Designing a minibinder for a ubiquitin-like domain-containing protein from Heterotrichida

Target sequence: MASRLISLDTQFIRVKTSRNETFFVTCRPRDTIRYIKSALKLMSGIPTEEMKLYLVNRLLEDDSTLYDQQVGDGCIVYLVSKKVTGEWENISLILASKDEASTFLKSTDSPGKTLV

Starting binder sequence: SEEREELIRVFVHILEKLVRRGDDEGIYQLAKQYFKLIGPEDVKREVVRLAESFLKQGKIKDAKRVAYTFAKFLKRRGIYSEEVDKVIKKLDQ

Structure prediction before any mutation:
Amino acid sequence: MASRLISLDTQFIRVKTSRNETFFVTCRPRDTIRYIKSALKLMSGIPTEEMKLYLVNRLLEDDSTLYDQQVGDGCIVYLVSKKVTGEWENISLILASKDEASTFLKSTDSPGKTLV
Amino acid sequence: SEEREELIRVFVHILEKLVRRGDDEGIYQLAKQYFKLIGPEDVKREVVRLAESFLKQGKIKDAKRVAYTFAKFLKRRGIYSEEVDKVIKKLDQ
């Protein structure tokens, strides 16, 4: 994980995986997807060349910034990785994955709403 | 260590944003990640500190959001925390 001072323009994205994991990655609007992949490698151990990052169904480009690709503060991004077979995971299965948090939070008396 | 302290600051920074945005799922998932990164005790301590801070500010909805969501997270993991329990009792008055 890159060591950076938190500043007023510090934001985060949420990277969801096929393993029902969410990685919170701090970032700034001018960070590239290549930078995000480097942070994810440190967190996950997955080589960057075995990662694809999607905003919904749009593949994010390594050398463009988060800002230019419309990835905003708190956005959910999906990590598609290469399986041991050499095949890429299917993004549609990741998008359909049930999150354990959404199951349990539906029964809460919380004053707020659960965001998905 | 300095790395650990930075992770704690990041945790609190993101947690506070999620609470203000009403993002209970985000709070739950952040706790899940940081249980691994900084350990259960640091996460518990910082959640309680934030909930107590919201109470002191009169921000009862925010205090309830962070405390109740975290309590559900702990319950899922079979973890009891006296400090979280005390905060919830204050909130339930």
């Amino acid at each position: 994980m890159a060591s950076r001072l938190i500043s007023l323009d510090t934001q985060f994205i949420r990277v969801k995986t096929s393993r029902n994991e969410t990685f919170f990655v701090t970032c700034r609007p001018r960070d590239t997807i290549r930078y995000i992949k480097s942070a994810l490698k440190l967190m996950s151990g997955i080589p960057t060349e075995e990662m694809k990052l999607y905003l919904v169904n749009r593949l994010l480009e390594d050398d463009s910034t988060l800002y230019d690709q419309q990835v905003g503060d708190g956005c959910i991004v999906y990590l598609v990785s290469k399986k041991v077979t050499g095949e890429w995971e299917n993004i549609s299965l990741i998008l359909a994955s049930k999150d354990e948090a959404s199951t349990f939070l539906k029964s809460t008396d919380s004053p707020g709403k659960t965001l998905v | 260590s300095e790395e650990r302290e930075e992770l704690i600051r990041v945790f609190v920074h993101i947690l506070e944003k999620l609470v203000r945005r009403g993002d209970d799922e985000g709070i739950y998932q952040l706790a899940k990640q940081y249980f691994k990164l900084i350990g259960p005790e640091d996460v518990k301590r910082e959640v309680v500190r934030l909930a107590e801070s919201f109470l002191k500010q009169g921000k009862i909805k925010d205090a309830k959001r962070v405390a109740y969501t975290f309590a559900k997270f702990l319950k899922r993991r079979g973890i009891y925390s006296e400090e979280v329990d005390k905060v919830i009792k204050k909130l339930d008055q």

All structures and binding effects here are computational predictions, not experimental measurements.

What do the binder mutations Leu18Met and Lys64Glu do to affinity for the target? They lower predicted affinity, so the starting design remains the baseline. Like leucine, Met18 in the binder's first helix lies against the target's strand residues Phe12 and Phe24. Position 64 in the fourth helix, previously without a steady partner, gains a salt bridge to target Lys113. These contacts do not explain the decline.

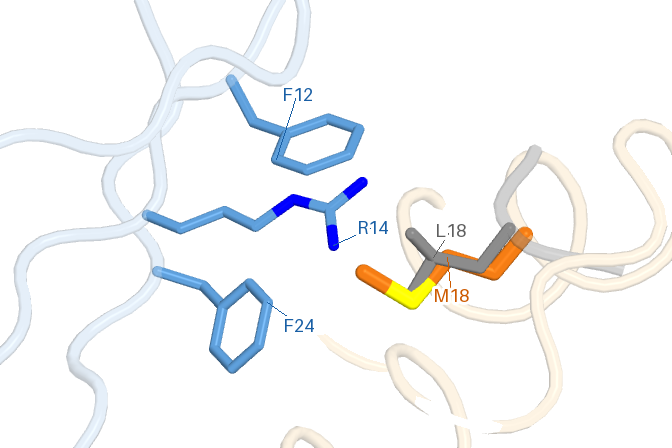
Leu18Met beside target Phe12, Arg14 and Phe24, with the old side chain gray, the new one orange and target residues blue. Here and below, any dashes link polar atoms that lie close in one sampled model; the description keeps to bonds found in a majority of the models.

How does the Lys72Gln and Arg76His variant affect binding? Predicted binding is essentially unaltered, and the baseline stays. In the fourth helix, Gln72 rests against target Phe104 and Pro111, where lysine only grazed the surface. His76 keeps arginine's contact with target Phe104 but exchanges the salt bridge to Glu100 for a hydrogen bond, suggesting that this charge pair is dispensable.

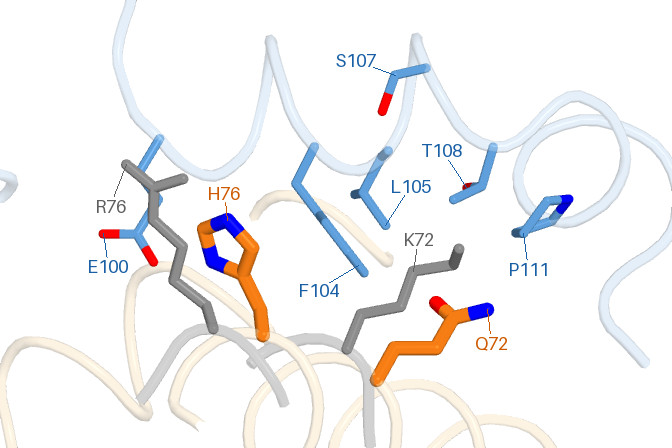
Lys72Gln and Arg76His near target Glu100, Phe104 and Pro111.

Do Asp24Asn and Val87Leu leave affinity intact? Yes, computed affinity holds, and neither is kept. Binder position 24 in the second helix only brushes target Leu105, and position 87 in the fifth has no lasting target contact, before or after. Such peripheral sites plausibly tolerate conservative changes.

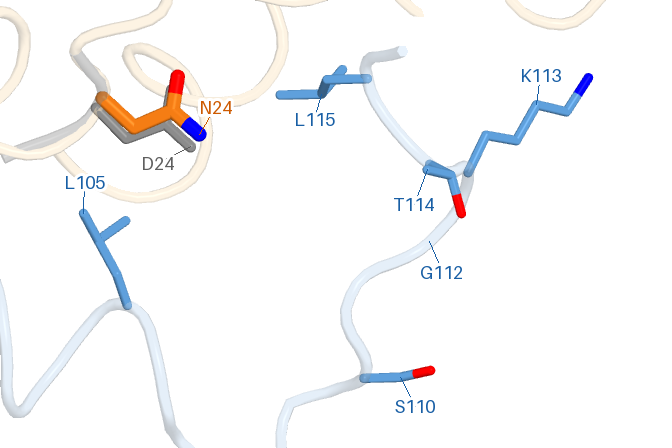
Asp24Asn near target Leu105, Ser110 and Lys113.

What do Tyr28Leu and Arg65Asn do to affinity? They lower it in the model and are discarded. Tyr28 in the second helix lies against Ala101 on a target helix, which the shorter leucine no longer holds. The binder shifts, and its Gln33 stops packing against target Phe24. Position 65 has no steady target contact either way, making the lost tyrosine the likelier cause.

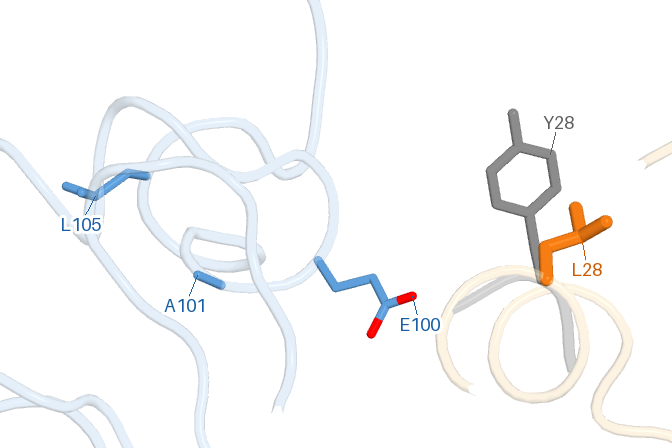
Tyr28Leu near target Glu100, Ala101 and Leu105.

What follows for binding from Glu6Ile and Tyr28His? Predicted binding is reduced, so the baseline stands. Ile6 in the first helix settles against target Ala2 and Ser3, where glutamate only skimmed the target's N-terminus. His28, however, loses target Ala101, and the binder again moves. A smaller, more polar ring seems a poor substitute for tyrosine.

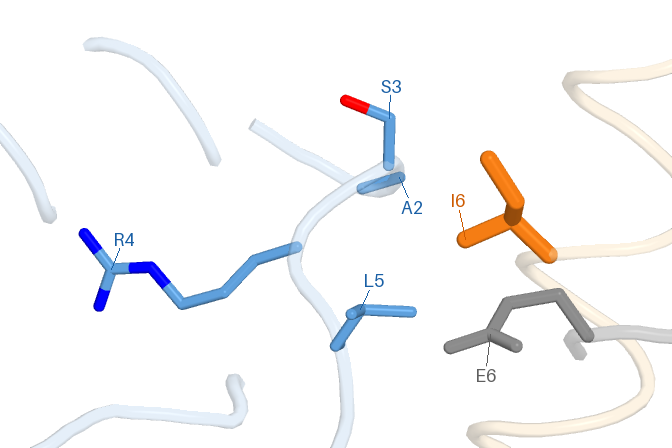
Glu6Ile beside target Ala2, Ser3, Arg4 and Leu5.

Does affinity survive Leu18Val and Lys72His intact? No, predicted affinity drops, and both are dropped. His72 makes firmer contact with target Leu105 and Thr108 than lysine did. Val18 still reaches target Phe12 but loses Phe24, so it may be too short to span both rings.

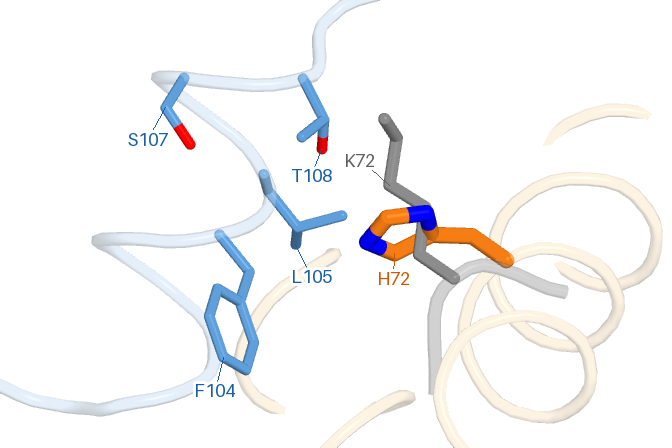
Lys72His near target Phe104, Leu105 and Thr108.

What happens to affinity with Leu18Ser and Glu25Asp? Computed affinity falls, leaving the baseline unchanged. The small, polar Ser18 loses target Phe24 and scarcely reaches Phe12. In the second helix, Asp25 forms a salt bridge with target Arg14 in place of glutamate's with Lys16. The binder shifts and its Gln33 no longer packs against Phe24, consistent with a loosened hydrophobic core at the interface.

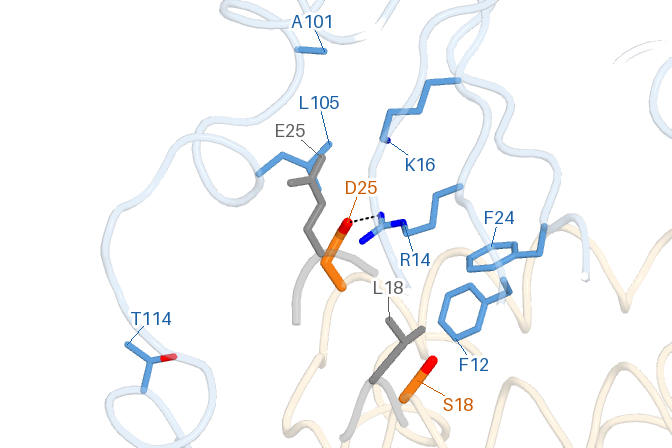
Leu18Ser and Glu25Asp near target Phe12, Arg14, Lys16 and Phe24.

What is the binding consequence of Tyr28Trp and Leu30Phe? Predicted binding is greatly reduced, and neither is retained. Trp28 loses tyrosine's contact with target Ala101. Phe30, also in the second helix, still meets target Phe24, but the binder moves and its Ile14 loses both Phe24 and Thr26. The larger rings may fit this surface poorly.

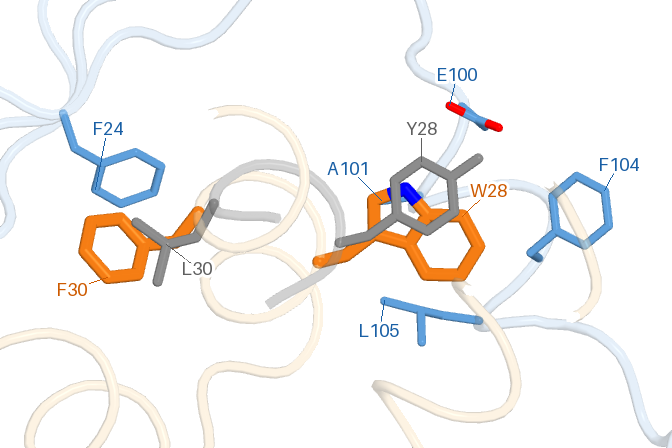
Tyr28Trp and Leu30Phe near target Phe24, Ala101 and Phe104.

Do Val10His and Arg76Pro leave affinity as it was? No, predicted affinity increases, and this variant becomes the baseline. His10 in the first helix keeps valine's contact with target Thr26, while Pro76 gives up arginine's contacts with target Glu100 and Phe104. Binder Tyr28 now reaches Phe104, though binder Ile14 loses Thr26. The contacts do not clearly explain the gain, and neither mutation can be credited alone.

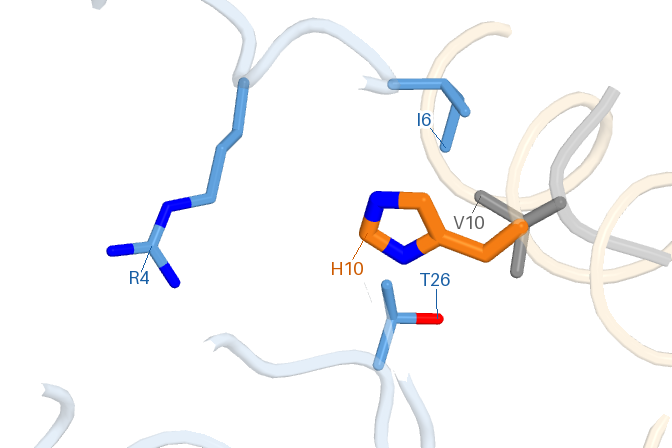
Val10His near target Arg4, Ile6 and Thr26.

What do His13Lys and Asp23Asn do to affinity? They sharply lower predicted affinity and are rejected. No reliable bound arrangement emerges. In the baseline, His13 in the first helix lies against target Ile6 and Thr10, and Asp23 in the following loop forms a salt bridge with target Arg14. Removing either the ring or the negative charge could be responsible.

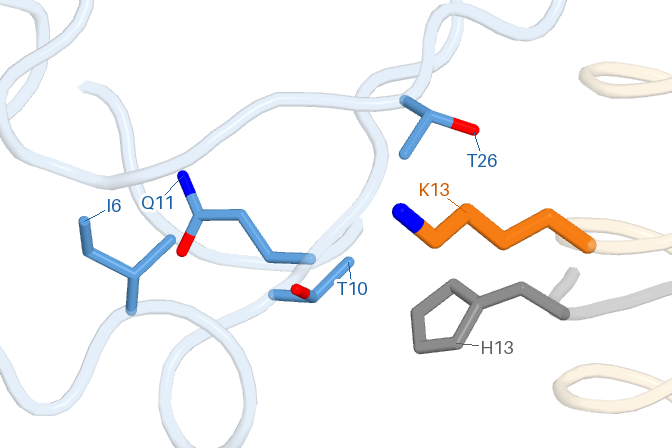
His13Lys near target Ile6, Thr10, Gln11 and Thr26.

How does binding respond to Leu18Tyr and Gln33Met? Modelled binding is much weaker, so the baseline stays. The binder cannot be placed with confidence. Tyrosine may fit badly where Leu18 meets target Phe12 and Phe24. Gln33 in the second helix lies against target Phe23 and Phe24 and hydrogen-bonds to the Phe24 backbone, a bond that methionine's side chain cannot reproduce.

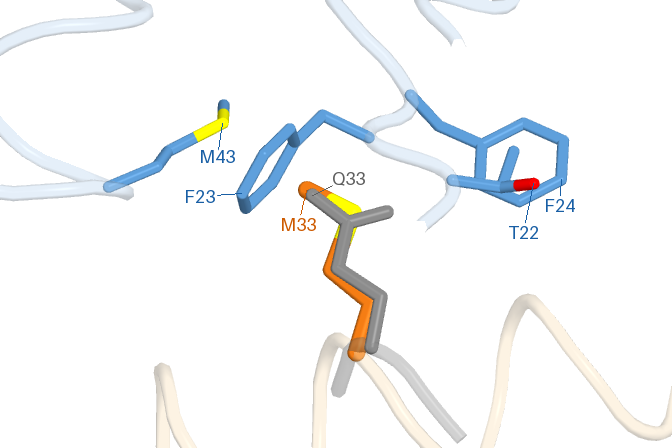
Gln33Met near target Thr22, Phe23, Phe24 and Met43.

Is affinity unchanged by Arg9Glu and His13Phe? No, computed affinity rises, and both are carried forward. Glu9 in the first helix gives up arginine's hydrogen bond to target Ser3. Phe13 keeps target Ile6 and Thr10 and adds Gln11. Binder His10 gains contact with target Ile6 and a hydrogen bond to the Arg4 backbone, and binder Ile14 regains Thr26, although binder Lys17 loses its bond to the Thr10 backbone. A nonpolar ring may seat this helix better, but its effect is not isolated.

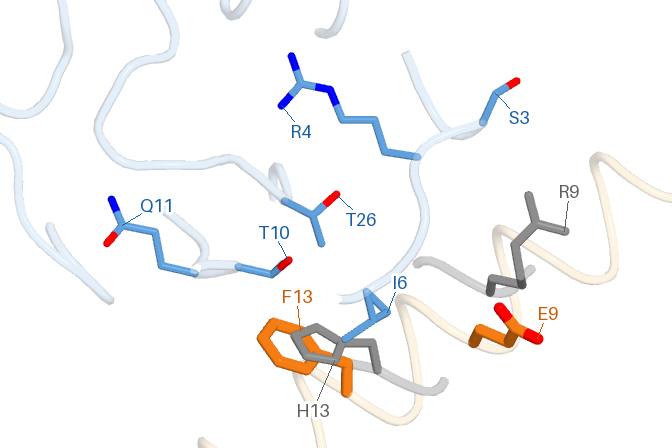
Arg9Glu and His13Phe near target Ser3, Ile6, Thr10 and Gln11.

What do Ile14Asn and Leu18Asp do to affinity? They lower predicted affinity steeply and are discarded. The bound arrangement becomes uncertain. Both original side chains project from the first helix onto target Phe12 and Phe24, with Ile14 also reaching Thr26. Polar and charged groups are probably costly to bury against these rings.

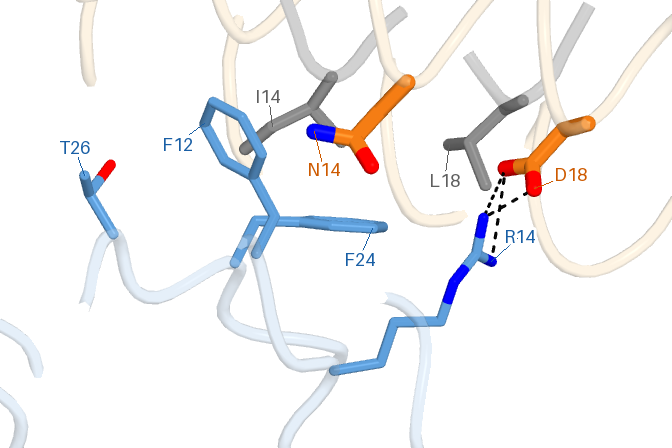
Ile14Asn and Leu18Asp near target Phe12, Phe24 and Thr26.

What do Glu6Gln and Pro76Leu mean for binding? Predicted binding is about the same, and the baseline stays. Gln6 adds target Leu5 to the existing Ser3 contact. Leu76 touches target Phe104, as Pro76 does in the current baseline, while binder Arg77 loses a salt bridge to target Glu100. The changes may be minor or may offset each other.

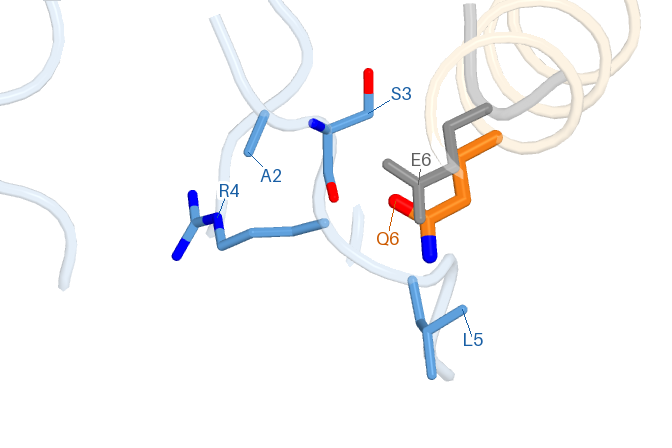
Glu6Gln beside target Ser3, Arg4 and Leu5.

Do Glu25Asp and Leu30Tyr preserve affinity? No, predicted affinity drops severely, and neither is kept. There is no dependable model of the complex. Baseline Glu25 pairs with target Lys16 and lies against Asp99, Ala101 and Ser102, while Leu30 meets Phe24. Aspartate shortens the reach but keeps a negative charge that could repel Asp99, and tyrosine may be the wrong shape for position 30.

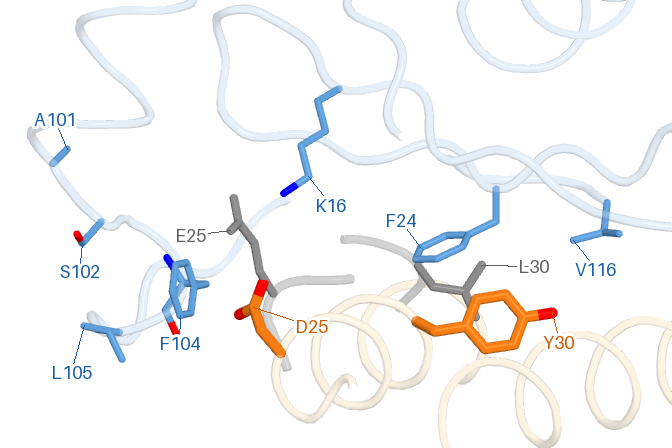
Glu25Asp and Leu30Tyr near target Lys16, Phe24 and Ala101.

What do Glu6Gln and Phe13Thr do to affinity? They lower computed affinity, so the baseline holds. Position 6 still touches target Ser3, but Thr13 retains only target Ile6, losing Thr10 and Gln11. Binder Glu9 picks up Ile6, and binder Pro76 loses Phe104. Since Glu6Gln also appeared in a neutral variant, the missing ring is the likelier cause.

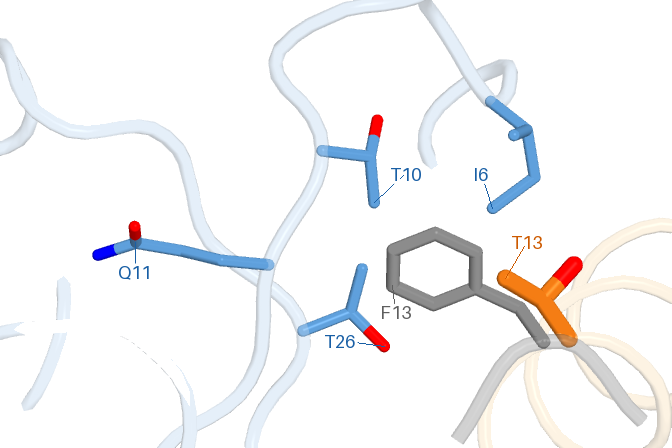
Phe13Thr near target Ile6, Thr10 and Gln11.

How does binding fare with Glu25Pro and Leu30Met? Predicted binding is greatly reduced, and both are rejected. Pro25 meets target Ala101 and Leu105 but gives up the Lys16 salt bridge. Met30 keeps target Phe24, yet binder Gln33 stops packing against it. Proline may disturb the second helix, or position 30 may need leucine's particular shape, since every replacement there accompanies a large predicted loss.

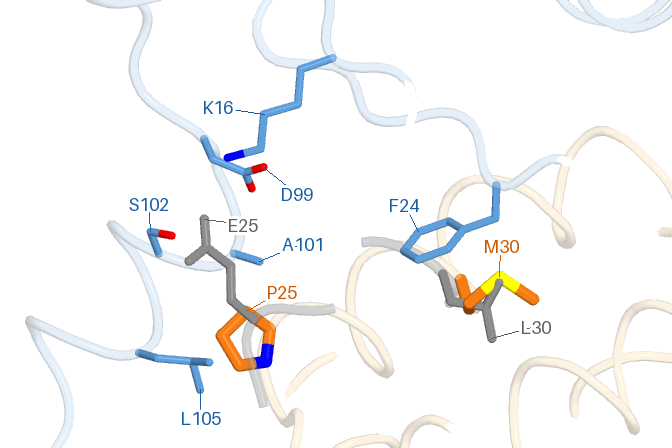
Glu25Pro and Leu30Met near target Lys16, Phe24, Ala101 and Leu105.

Do Glu6Ile and Glu25Val leave affinity where it was? No, predicted affinity increases, and this variant becomes the baseline. Ile6 adds target Leu5 to its Ser3 contact, and binder Glu3 now touches and hydrogen-bonds to Ser3. Val25 only grazes target Ala101, Ser102 and Leu105, shedding both the Lys16 salt bridge and the like-charge encounter with Asp99. Better N-terminal packing, relief of repulsion or both may account for the gain.

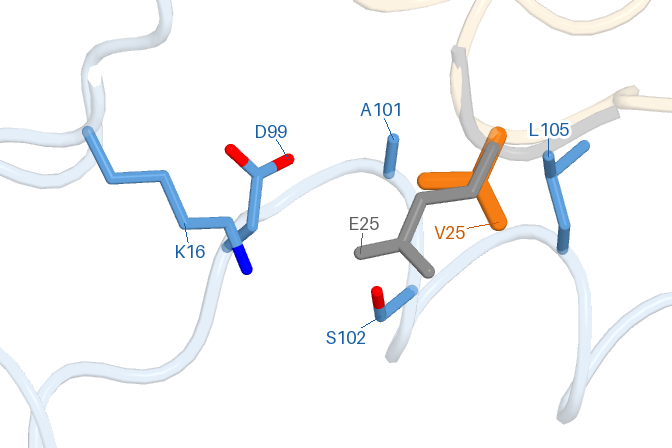
Glu25Val near target Lys16, Asp99, Ala101 and Leu105.

What do Phe13Glu and Asp92Glu do to affinity? They lower predicted affinity sharply and are discarded. Glu13 loses target Ile6 and Gln11 and only skims Thr10 and Thr26. The binder shifts, pulling its Glu3 and Ile6 off target Ser3, although its Lys17 and Arg21 find new contacts with target Thr10 and Phe12. Position 92 in the fifth helix loses just a faint touch on target Gly112, so replacing the ring with a charge probably matters more.

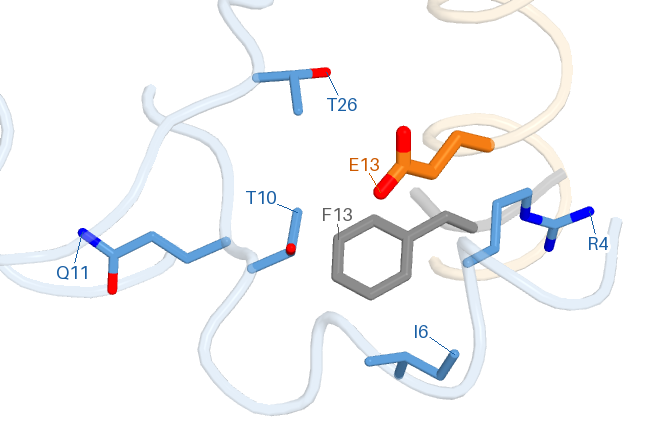
Phe13Glu near target Ile6, Thr10, Gln11 and Thr26.

The best design carries Glu6Ile, Arg9Glu, Val10His, His13Phe, Glu25Val and Arg76Pro. It is predicted to bind far better than the start, with a confidently modelled interface.

Final binder sequence: SEEREILIEHFVFILEKLVRRGDDVGIYQLAKQYFKLIGPEDVKREVVRLAESFLKQGKIKDAKRVAYTFAKFLKPRGIYSEEVDKVIKKLDQ

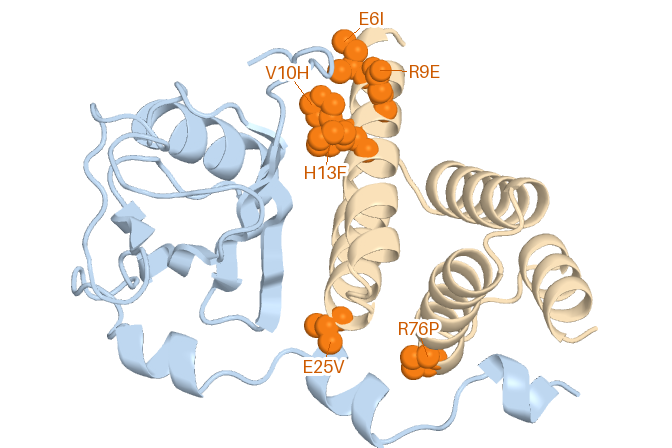
The final complex, with the target pale blue, the binder pale orange and side chains that differ from the start as orange spheres.

What does this target want from a binder? The predictions favor aliphatic side chains over target Phe12 and Phe24, supplied by binder Ile14, Leu18 and Leu30. Binder Gln29 and Gln33 add packing and hydrogen bonds alongside, and Tyr28 covers target Ala101, Phe104 and Leu105. Toward the target's N-terminus, they favor binder Phe13 against Ile6, Thr10 and Gln11, supported by binder His10 and Ile6. Salt bridges persist from binder Lys17 and Arg21 to target Asp73, and from binder Asp23 to target Arg14. Binder position 76 accepts varied side chains, and position 25 can do without its charge.

Because mutations come in pairs, individual preferences remain inferences. Even so, the predictions argue against replacing binder Leu18, Tyr28 or Leu30, making position 14 polar, putting a small or charged residue at 13, or removing the hydrogen-bonding side chain at 33.